The starting design was a nanobody (VHH) of 116 residues, modelled against a Fic/DOC family protein from Actinomycetes. All structures and outcomes described here are computed predictions that have not been checked by measurement.

Target sequence: MAFDTWESYFYPPPDEGTLRNLFDERDPVVLTRLEYVETARRQRELLAGQVAIPKTYDADHVRAIHRHLFQDVYAWAGEFRSVNISKGAGRGFGDVKTGEVDQLLDDVRKRVAGTDWGRLDRDTFAERAATVFAYLNQAHPFREGNGRTGKVFMEHVAERSRFTLDFGQVTPDVWNQASQLSRPDRCCCKVGWRGHERPSFISP

Starting design: QLQLVESGGGLVQAGGSLRLSCTASGSYYYIGWFRQGPGKEREFVAMIGNSEGKTYYADSVKGRFTISRDNAKNTLYLQMNSLKSEDTAVYYCAARTFANPRKRVWGKGTRVTVSS

The predicted pose of the binder on its target:
């Protein structure tokens, strides 16, 4: 199935509020629960090392993470959106019509490659990681699942450093709000990408 | 905030015709009509997509009702022909928006009464 319009991601009326999915579920509340359970299982496989994804820190890395997490949920798993989406309030994520998503992801790749993560102190690591996340979040390359994909990507980035990221202090609601407010031109230093100072900006 | 204003309801004899209008104050990706008859739950009637213009109808109205849109006026129409007493209801314009795609925005409704 082609996913080339906003409408094509959703079931036809009267179920037009529910994303098409591999469960054939038409209730969006039920779909949300099924999606969470399935993707949590797939994420544990990645964290446990049961599946290897090449860590290239580019668009293909982002695609591979999303494909793994969502392969049993959406037919478009691992496929970048071809339609624009907004953060609400009239603001948009990366513009697919002008190639902005690709440009932002190339900036992500360059920033990861251009940083000597193993030599960073905690404060510099937090600043650089927050900047990488801000660019990735602005790209927002998928119709759904950008948050979970972004978390895994950033965990892979942190593996190059002496630090780990602690997302356990951040609730899903705070995570979603912070993602809506993130911008590449804003420093995320205030959110503290430090061990016990778990970034509240992934989350502010 | 998207607002939807319906008009065109009224009293009509069975077998007659009526055209409803809905003017939208903003953008959407699906817009259409629902109705609520006396003592009944609100039910889907017809919808049209913004991108492809594809139309969808409930089985109970196929062949009798036609949904259409005037993009210049941002106005949705429902042409209702061969009306039956079962079509008596409050007709609501409803839309899905990009800002909150999982929840419909509703108009206030316009009453259609089909008399025998």
């Amino acid at each position: 199935m082609a996913f080339d319009t906003w409408e094509s991601y959703f079931y036809p009326p009267p179920d037009e509020g529910t994303l098409r999915n591999l469960f054939d579920e038409r209730d969006p509340v039920v779909l949300t629960r099924l999606e969470y359970v399935e993707t949590a299982r797939r994420q544990r496989e990645l964290l446990a090392g049961q599946v290897a994804i090449p860590k290239t820190y580019d668009a293909d890395h982002v695609r591979a993470i999303h494909r793994h997490l969502f392969q049993d949920v959406y037919a478009w798993a691992g496929e970048f959106r071809s339609v624009n989406i907004s953060k609400g309030a009239g603001r948009g994520f990366g513009d697919v019509k002008t190639g902005e998503v690709d440009q932002l992801l190339d900036d992500v790749r360059k920033r990861v490659a251009g940083t000597d993560w193993g030599r960073l102190d905690r404060d510099t690591f937090a600043e650089r990681a927050a900047t990488v996340f801000a660019y990735l979040n602005q790209a927002h390359p998928f119709r759904e699942g950008n948050g979970r994909t972004g978390k895994v990507f950033m965990e892979h980035v942190a593996e190059r450093s002496r630090f780990t990221l602690d997302f356990g202090q951040v609730t899903p609601d705070v995570w979603n709000q912070a993602s809506q407010l993130s911008r590449p031109d804003r420093c995320c230093c205030k959110v503290g990408w430090r061990g016990h100072e778990r970034p509240s900006f992934i989350s502010p | 905030q998207l607002q939807l204003v319906e008009s065109g309801g009224g009293l009509v004899q069975a077998g007659g015709s009526l055209r409803l209008s809905c003017t939208a104050s903003g953008s959407y990706y699906y817009i259409g009509w629902f109705r609520q008859g006396p003592g009944k739950e609100r039910e889907f009637v017809a919808m049209i997509g913004n991108s492809e213009g594809k139309t969808y109808y409930a089985d109970s109205v196929k062949g009798r009702f036609t949904i259409s849109r005037d993009n210049a006026k941002n106005t949705l129409y429902l042409q209702m022909n061969s009306l039956k007493s079962e079509d008596t209801a409050v007709y609501y314009c409803a839309a899905r928006t990009f800002a909150n795609p999982r929840k419909r925005v509703w108009g206030k409704g316009t009453r259609v009464t089909v008399s025998s």

Residues are numbered sequentially along each chain, not by an antibody scheme. The binder sat mainly against the target's N-terminal region, where W6 and E7 lie in a helix and F10, P12, P13, P14, E16 and G17 lie in a loop. Binder residues Y29, F98 and P101 gathered around the target's W6, while Y30, F44, M47 and Y56 covered the proline-rich stretch. The binder's N50 and S51 hydrogen-bonded to target E7, and its R96 and R104 formed salt bridges with target E16.

## Mutant 1: position 98

Changing F to L at position 98 was predicted to destabilize the complex relative to the starting design. The phenylalanine, in the binder's CDR3 loop, had rested against target W6, whereas the leucine mutant could not be placed reliably. A smaller, branched side chain probably made a poor substitute for a flat ring beside tryptophan.

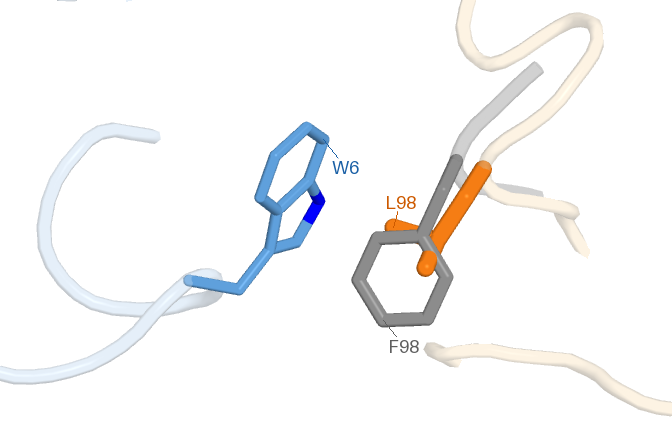
F to L at position 98 beside target W6, with the old side chain gray, the new one orange and the target's residues blue. Throughout, dashed lines are the polar contacts of just the one model drawn; the text follows the consensus of the predictions, so the two can differ.

## Mutant 2: position 56

With Y to M at position 56, the modelled interaction got weaker. The tyrosine had lain against target P12 and P13, and no dependable arrangement emerged with methionine. Aromatic rings stack well on proline, which a flexible chain may have been unable to imitate.

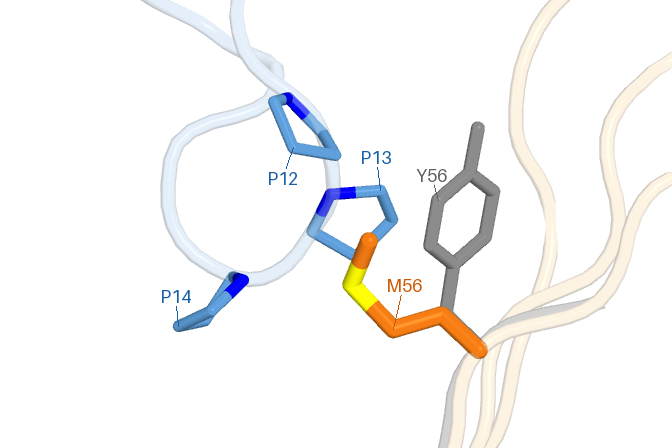
Y to M at position 56, laid onto the earlier design's pose, with target P12, P13 and P14.

## Mutant 3: position 29

The mutation Y to F at position 29 left predicted binding about the same. The ring still met target W6 and F10, although contact with E7 disappeared along with the hydroxyl. This suggested that the ring did most of the work. The starting design remained the running best.

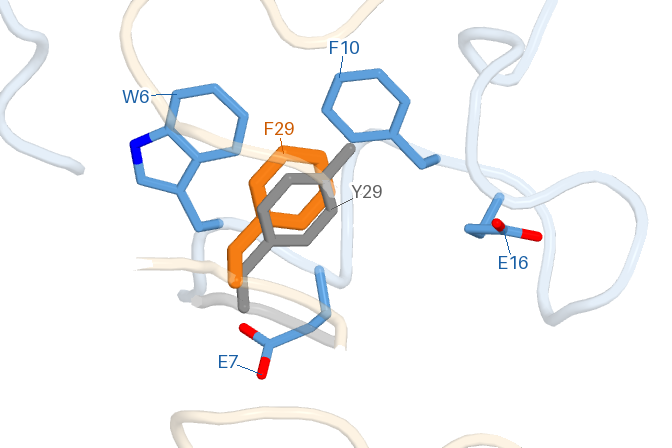
Y to F at position 29, with target W6, E7, F10 and E16.

## Mutant 4: position 49

Changing G to R at position 49 made the design less likely to bind, by the model. Glycine had only grazed target E7, and with arginine the binder's placement became uncertain. Although arginine can pair with glutamate, there may have been too little room for it here.

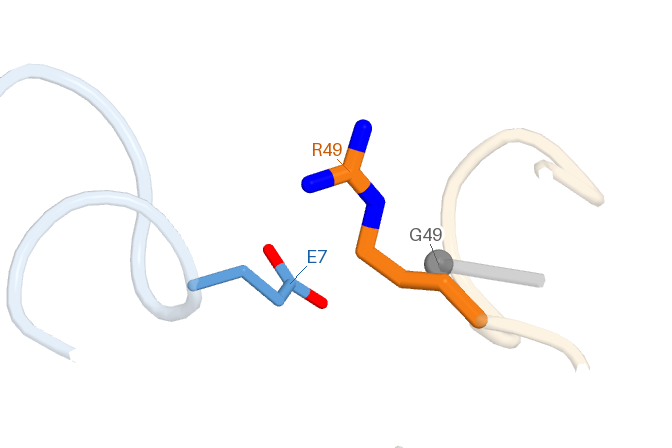
G to R at position 49, near target E7.

## Mutant 5: position 96

The mutation R to Q at position 96 was expected to reduce affinity. Arginine had touched target E16 and G17 and formed a salt bridge with the glutamate. The mutant had no well-defined position on the target, plausibly because neutral glutamine cannot supply that charge pairing.

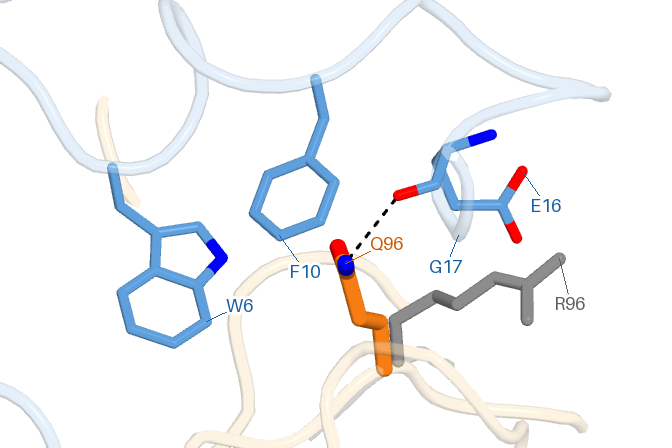
R to Q at position 96, with target W6, F10, E16 and G17.

## Mutant 6: position 30

The design with Y to R at position 30 was predicted to bind worse. Tyrosine had spanned target E7, P13 and E16, linking helix and loop, but arginine gave no trustworthy structure of the complex. A positive charge near the glutamates apparently did not make up for losing the ring.

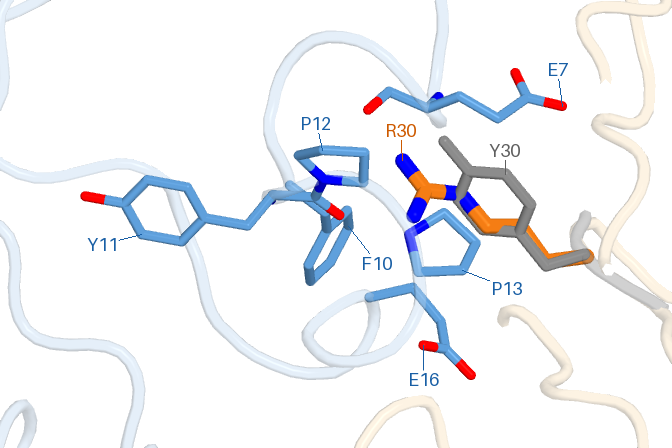
Y to R at position 30, overlaid on the earlier design's pose, with target residues including E7, P13 and E16.

## Mutant 7: position 29

Changing Y to L at position 29 weakened the modelled interaction. Where tyrosine had nestled against target W6, E7 and F10, leucine left the docking unresolved. Since phenylalanine had been tolerated, the site seemed to need an aromatic shape as well as hydrophobicity.

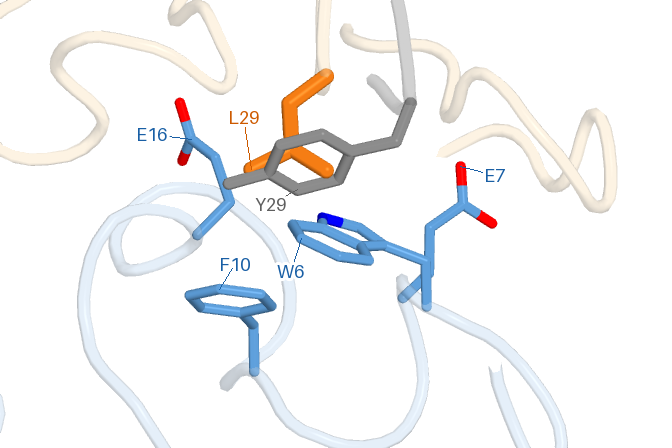
Y to L at position 29, with target W6, E7, F10 and E16.

## Mutant 8: position 50

The mutation N to Y at position 50 was predicted to stabilize the complex. Both residues, in the binder's CDR2 loop, made a backbone hydrogen bond to target E7, so the contacts did not explain the gain. This mutant became the running best, and Y50 was carried forward.

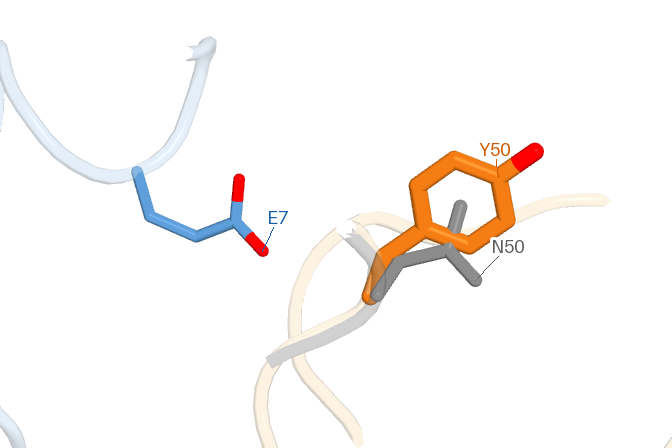
N to Y at position 50, beside target E7.

## Mutant 9: position 96

With R to Y at position 96, the design was predicted to bind far worse than the new running best. Arginine had lain against target E16 in a salt bridge, and the tyrosine mutant found no convincing fit. The lost charge was a likely cause, perhaps compounded by a rigid, bulky ring.

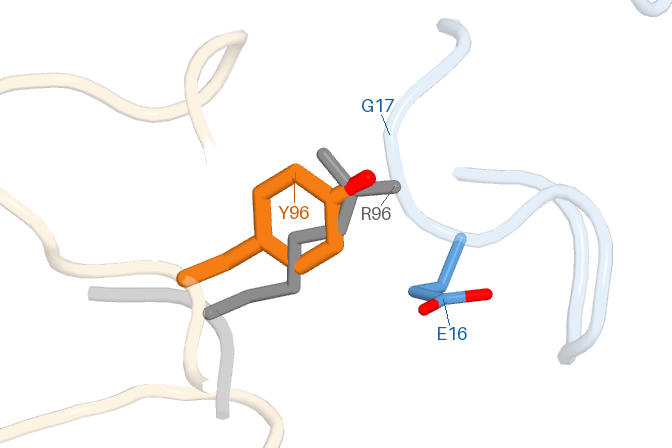
R to Y at position 96, with target E16 and G17.

## Mutant 10: position 96

Changing R to Q at position 96, now alongside Y50, was again expected to reduce affinity. Without the arginine that paired with target E16, the binder once more could not be placed with confidence. The results at this position all pointed to a need for positive charge.

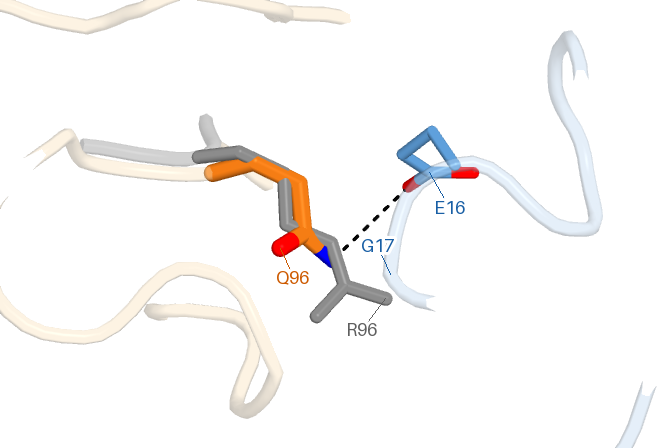
R to Q at position 96, with target E16 and G17.

## Mutant 11: position 29

The mutation Y to M at position 29 was predicted to destabilize the complex greatly. In the running best, tyrosine touched target W6 and F10, while methionine yielded no reliable binding geometry. Like leucine, it presumably lacked the flat face that suited these aromatic neighbours.

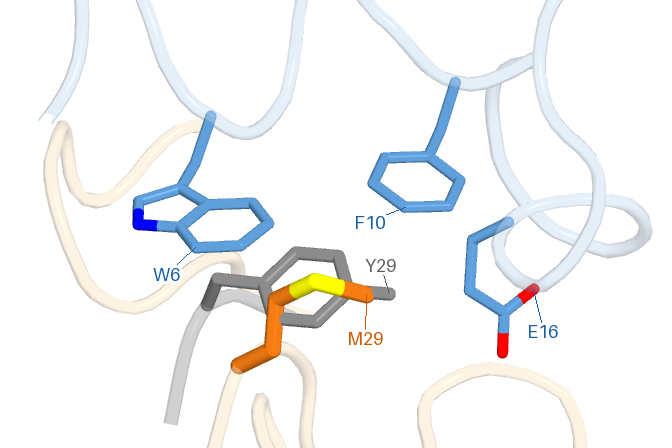
Y to M at position 29, with target W6, F10 and E16.

## Mutant 12: position 98

With F to Y at position 98, the modelled interaction got much stronger. The ring stayed against target W6, and the contacts that changed lay elsewhere. Binder E52 gained a hydrogen bond to target T5 and a backbone hydrogen bond to E7, while binder S51 lost a hydrogen bond to E7 but kept its backbone one.

The added hydroxyl had no evident partner on the target, so it may have acted indirectly by adjusting how the binder sat. Y98 joined Y50 in the running best.

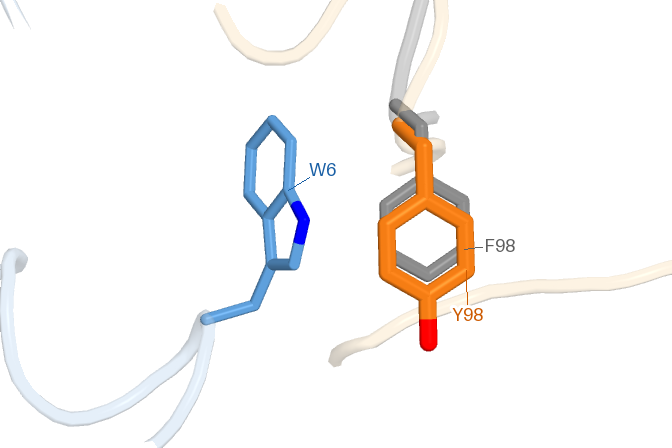
F to Y at position 98, beside target W6.

## Mutant 13: position 104

Changing R to N at position 104 made the design far less likely to bind, by the model. Arginine had hydrogen-bonded to the backbone of target P14 and formed a salt bridge with E16. Asparagine, short and neutral, probably could not take over either role, and the mutant's orientation was left in doubt.

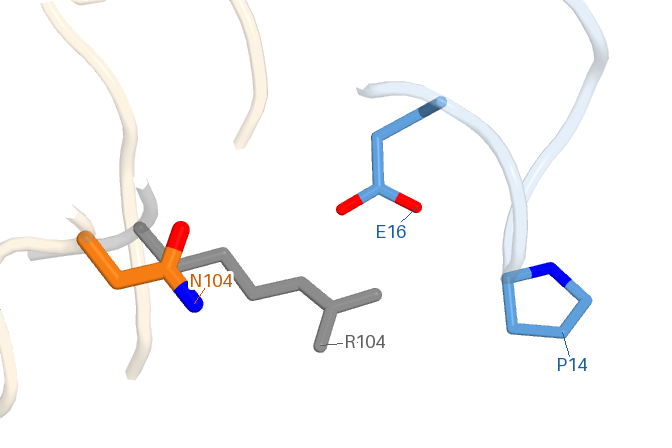
R to N at position 104, laid onto the earlier design's pose, with target P14 and E16.

## Mutant 14: position 49

The mutation G to V at position 49 was expected to reduce affinity sharply. Valine pressed against target E7, which glycine had scarcely reached. Binder S51 also gained a hydrogen bond to E7, and binder R96 gained contact with target G17. However, binder Y50 and S51 lost their backbone hydrogen bonds to E7, and S51 came away from target T5.

As with arginine, a side chain here seemed to crowd the site. A new contact can cost more than it brings if it displaces the neighbouring backbone.

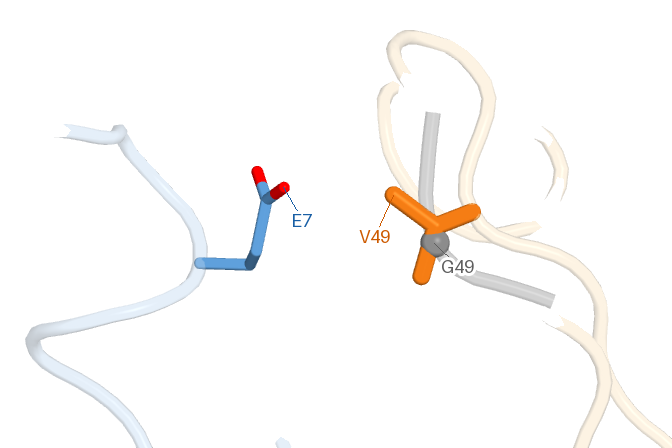
G to V at position 49, near target E7.

## Mutant 15: position 29

The design with Y to F at position 29, now alongside Y50 and Y98, was predicted to bind better. Either ring lay against target W6 and F10, so the contacts offered no clear reason. The same mutation had been neutral in the starting design, suggesting that its value depended on the rest of the binder. F29 was kept in the running best.

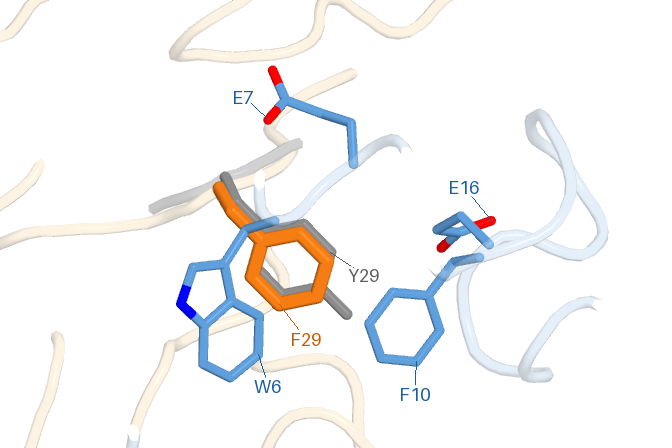
Y to F at position 29, with target W6, E7, F10 and E16.

## Mutant 16: position 98

Changing Y to F at position 98, back to the starting residue, weakened the modelled interaction. Contact with target W6 persisted, binder S51 regained a hydrogen bond to target E7, and binder P101 gained contact with target F10. Binder E52 drew away from E7, losing both its packing and a close approach of like charges. With such mixed changes the cause was unclear, but tyrosine was again preferred and was retained.

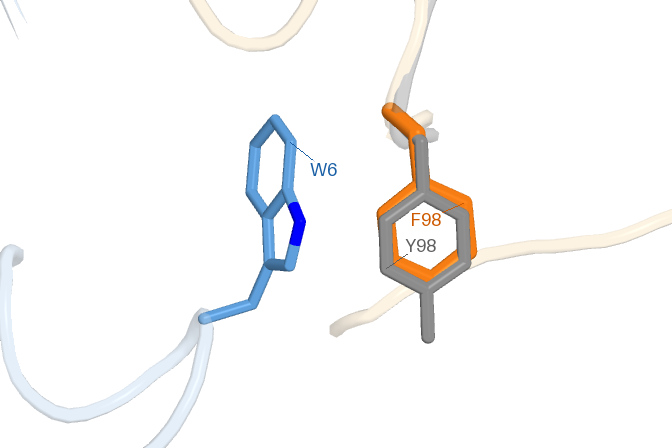
Y to F at position 98, beside target W6.

## The final design and what the target wants

The best design overall was mutant 15, which combined Y to F at position 29, N to Y at position 50 and F to Y at position 98. It was predicted to bind far better than the starting design, and its interface was modelled with confidence.

Final design: QLQLVESGGGLVQAGGSLRLSCTASGSYFYIGWFRQGPGKEREFVAMIGYSEGKTYYADSVKGRFTISRDNAKNTLYLQMNSLKSEDTAVYYCAARTYANPRKRVWGKGTRVTVSS

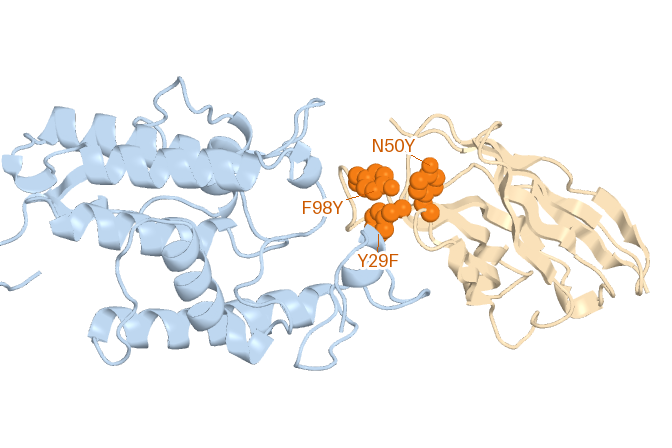
The whole final complex, with the target pale blue, the binder pale orange and the side chains that differ from the start as orange spheres.

The predictions favored aromatic rings against the target's aromatic patch: phenylalanine at binder position 29 for W6 and F10, and tyrosine at 98 for W6. They also favored keeping tyrosines at 30 and 56 against the proline-rich loop, and arginines at 96 and 104 to pair with target E16. Near target E7, they preferred tyrosine at 50 and glycine at 49, the latter probably leaving room for backbone hydrogen bonds. By the model, a binder in this pose should avoid non-aromatic replacements at 29, 30, 56 and 98, neutral residues at 96 and 104, and added bulk at 49.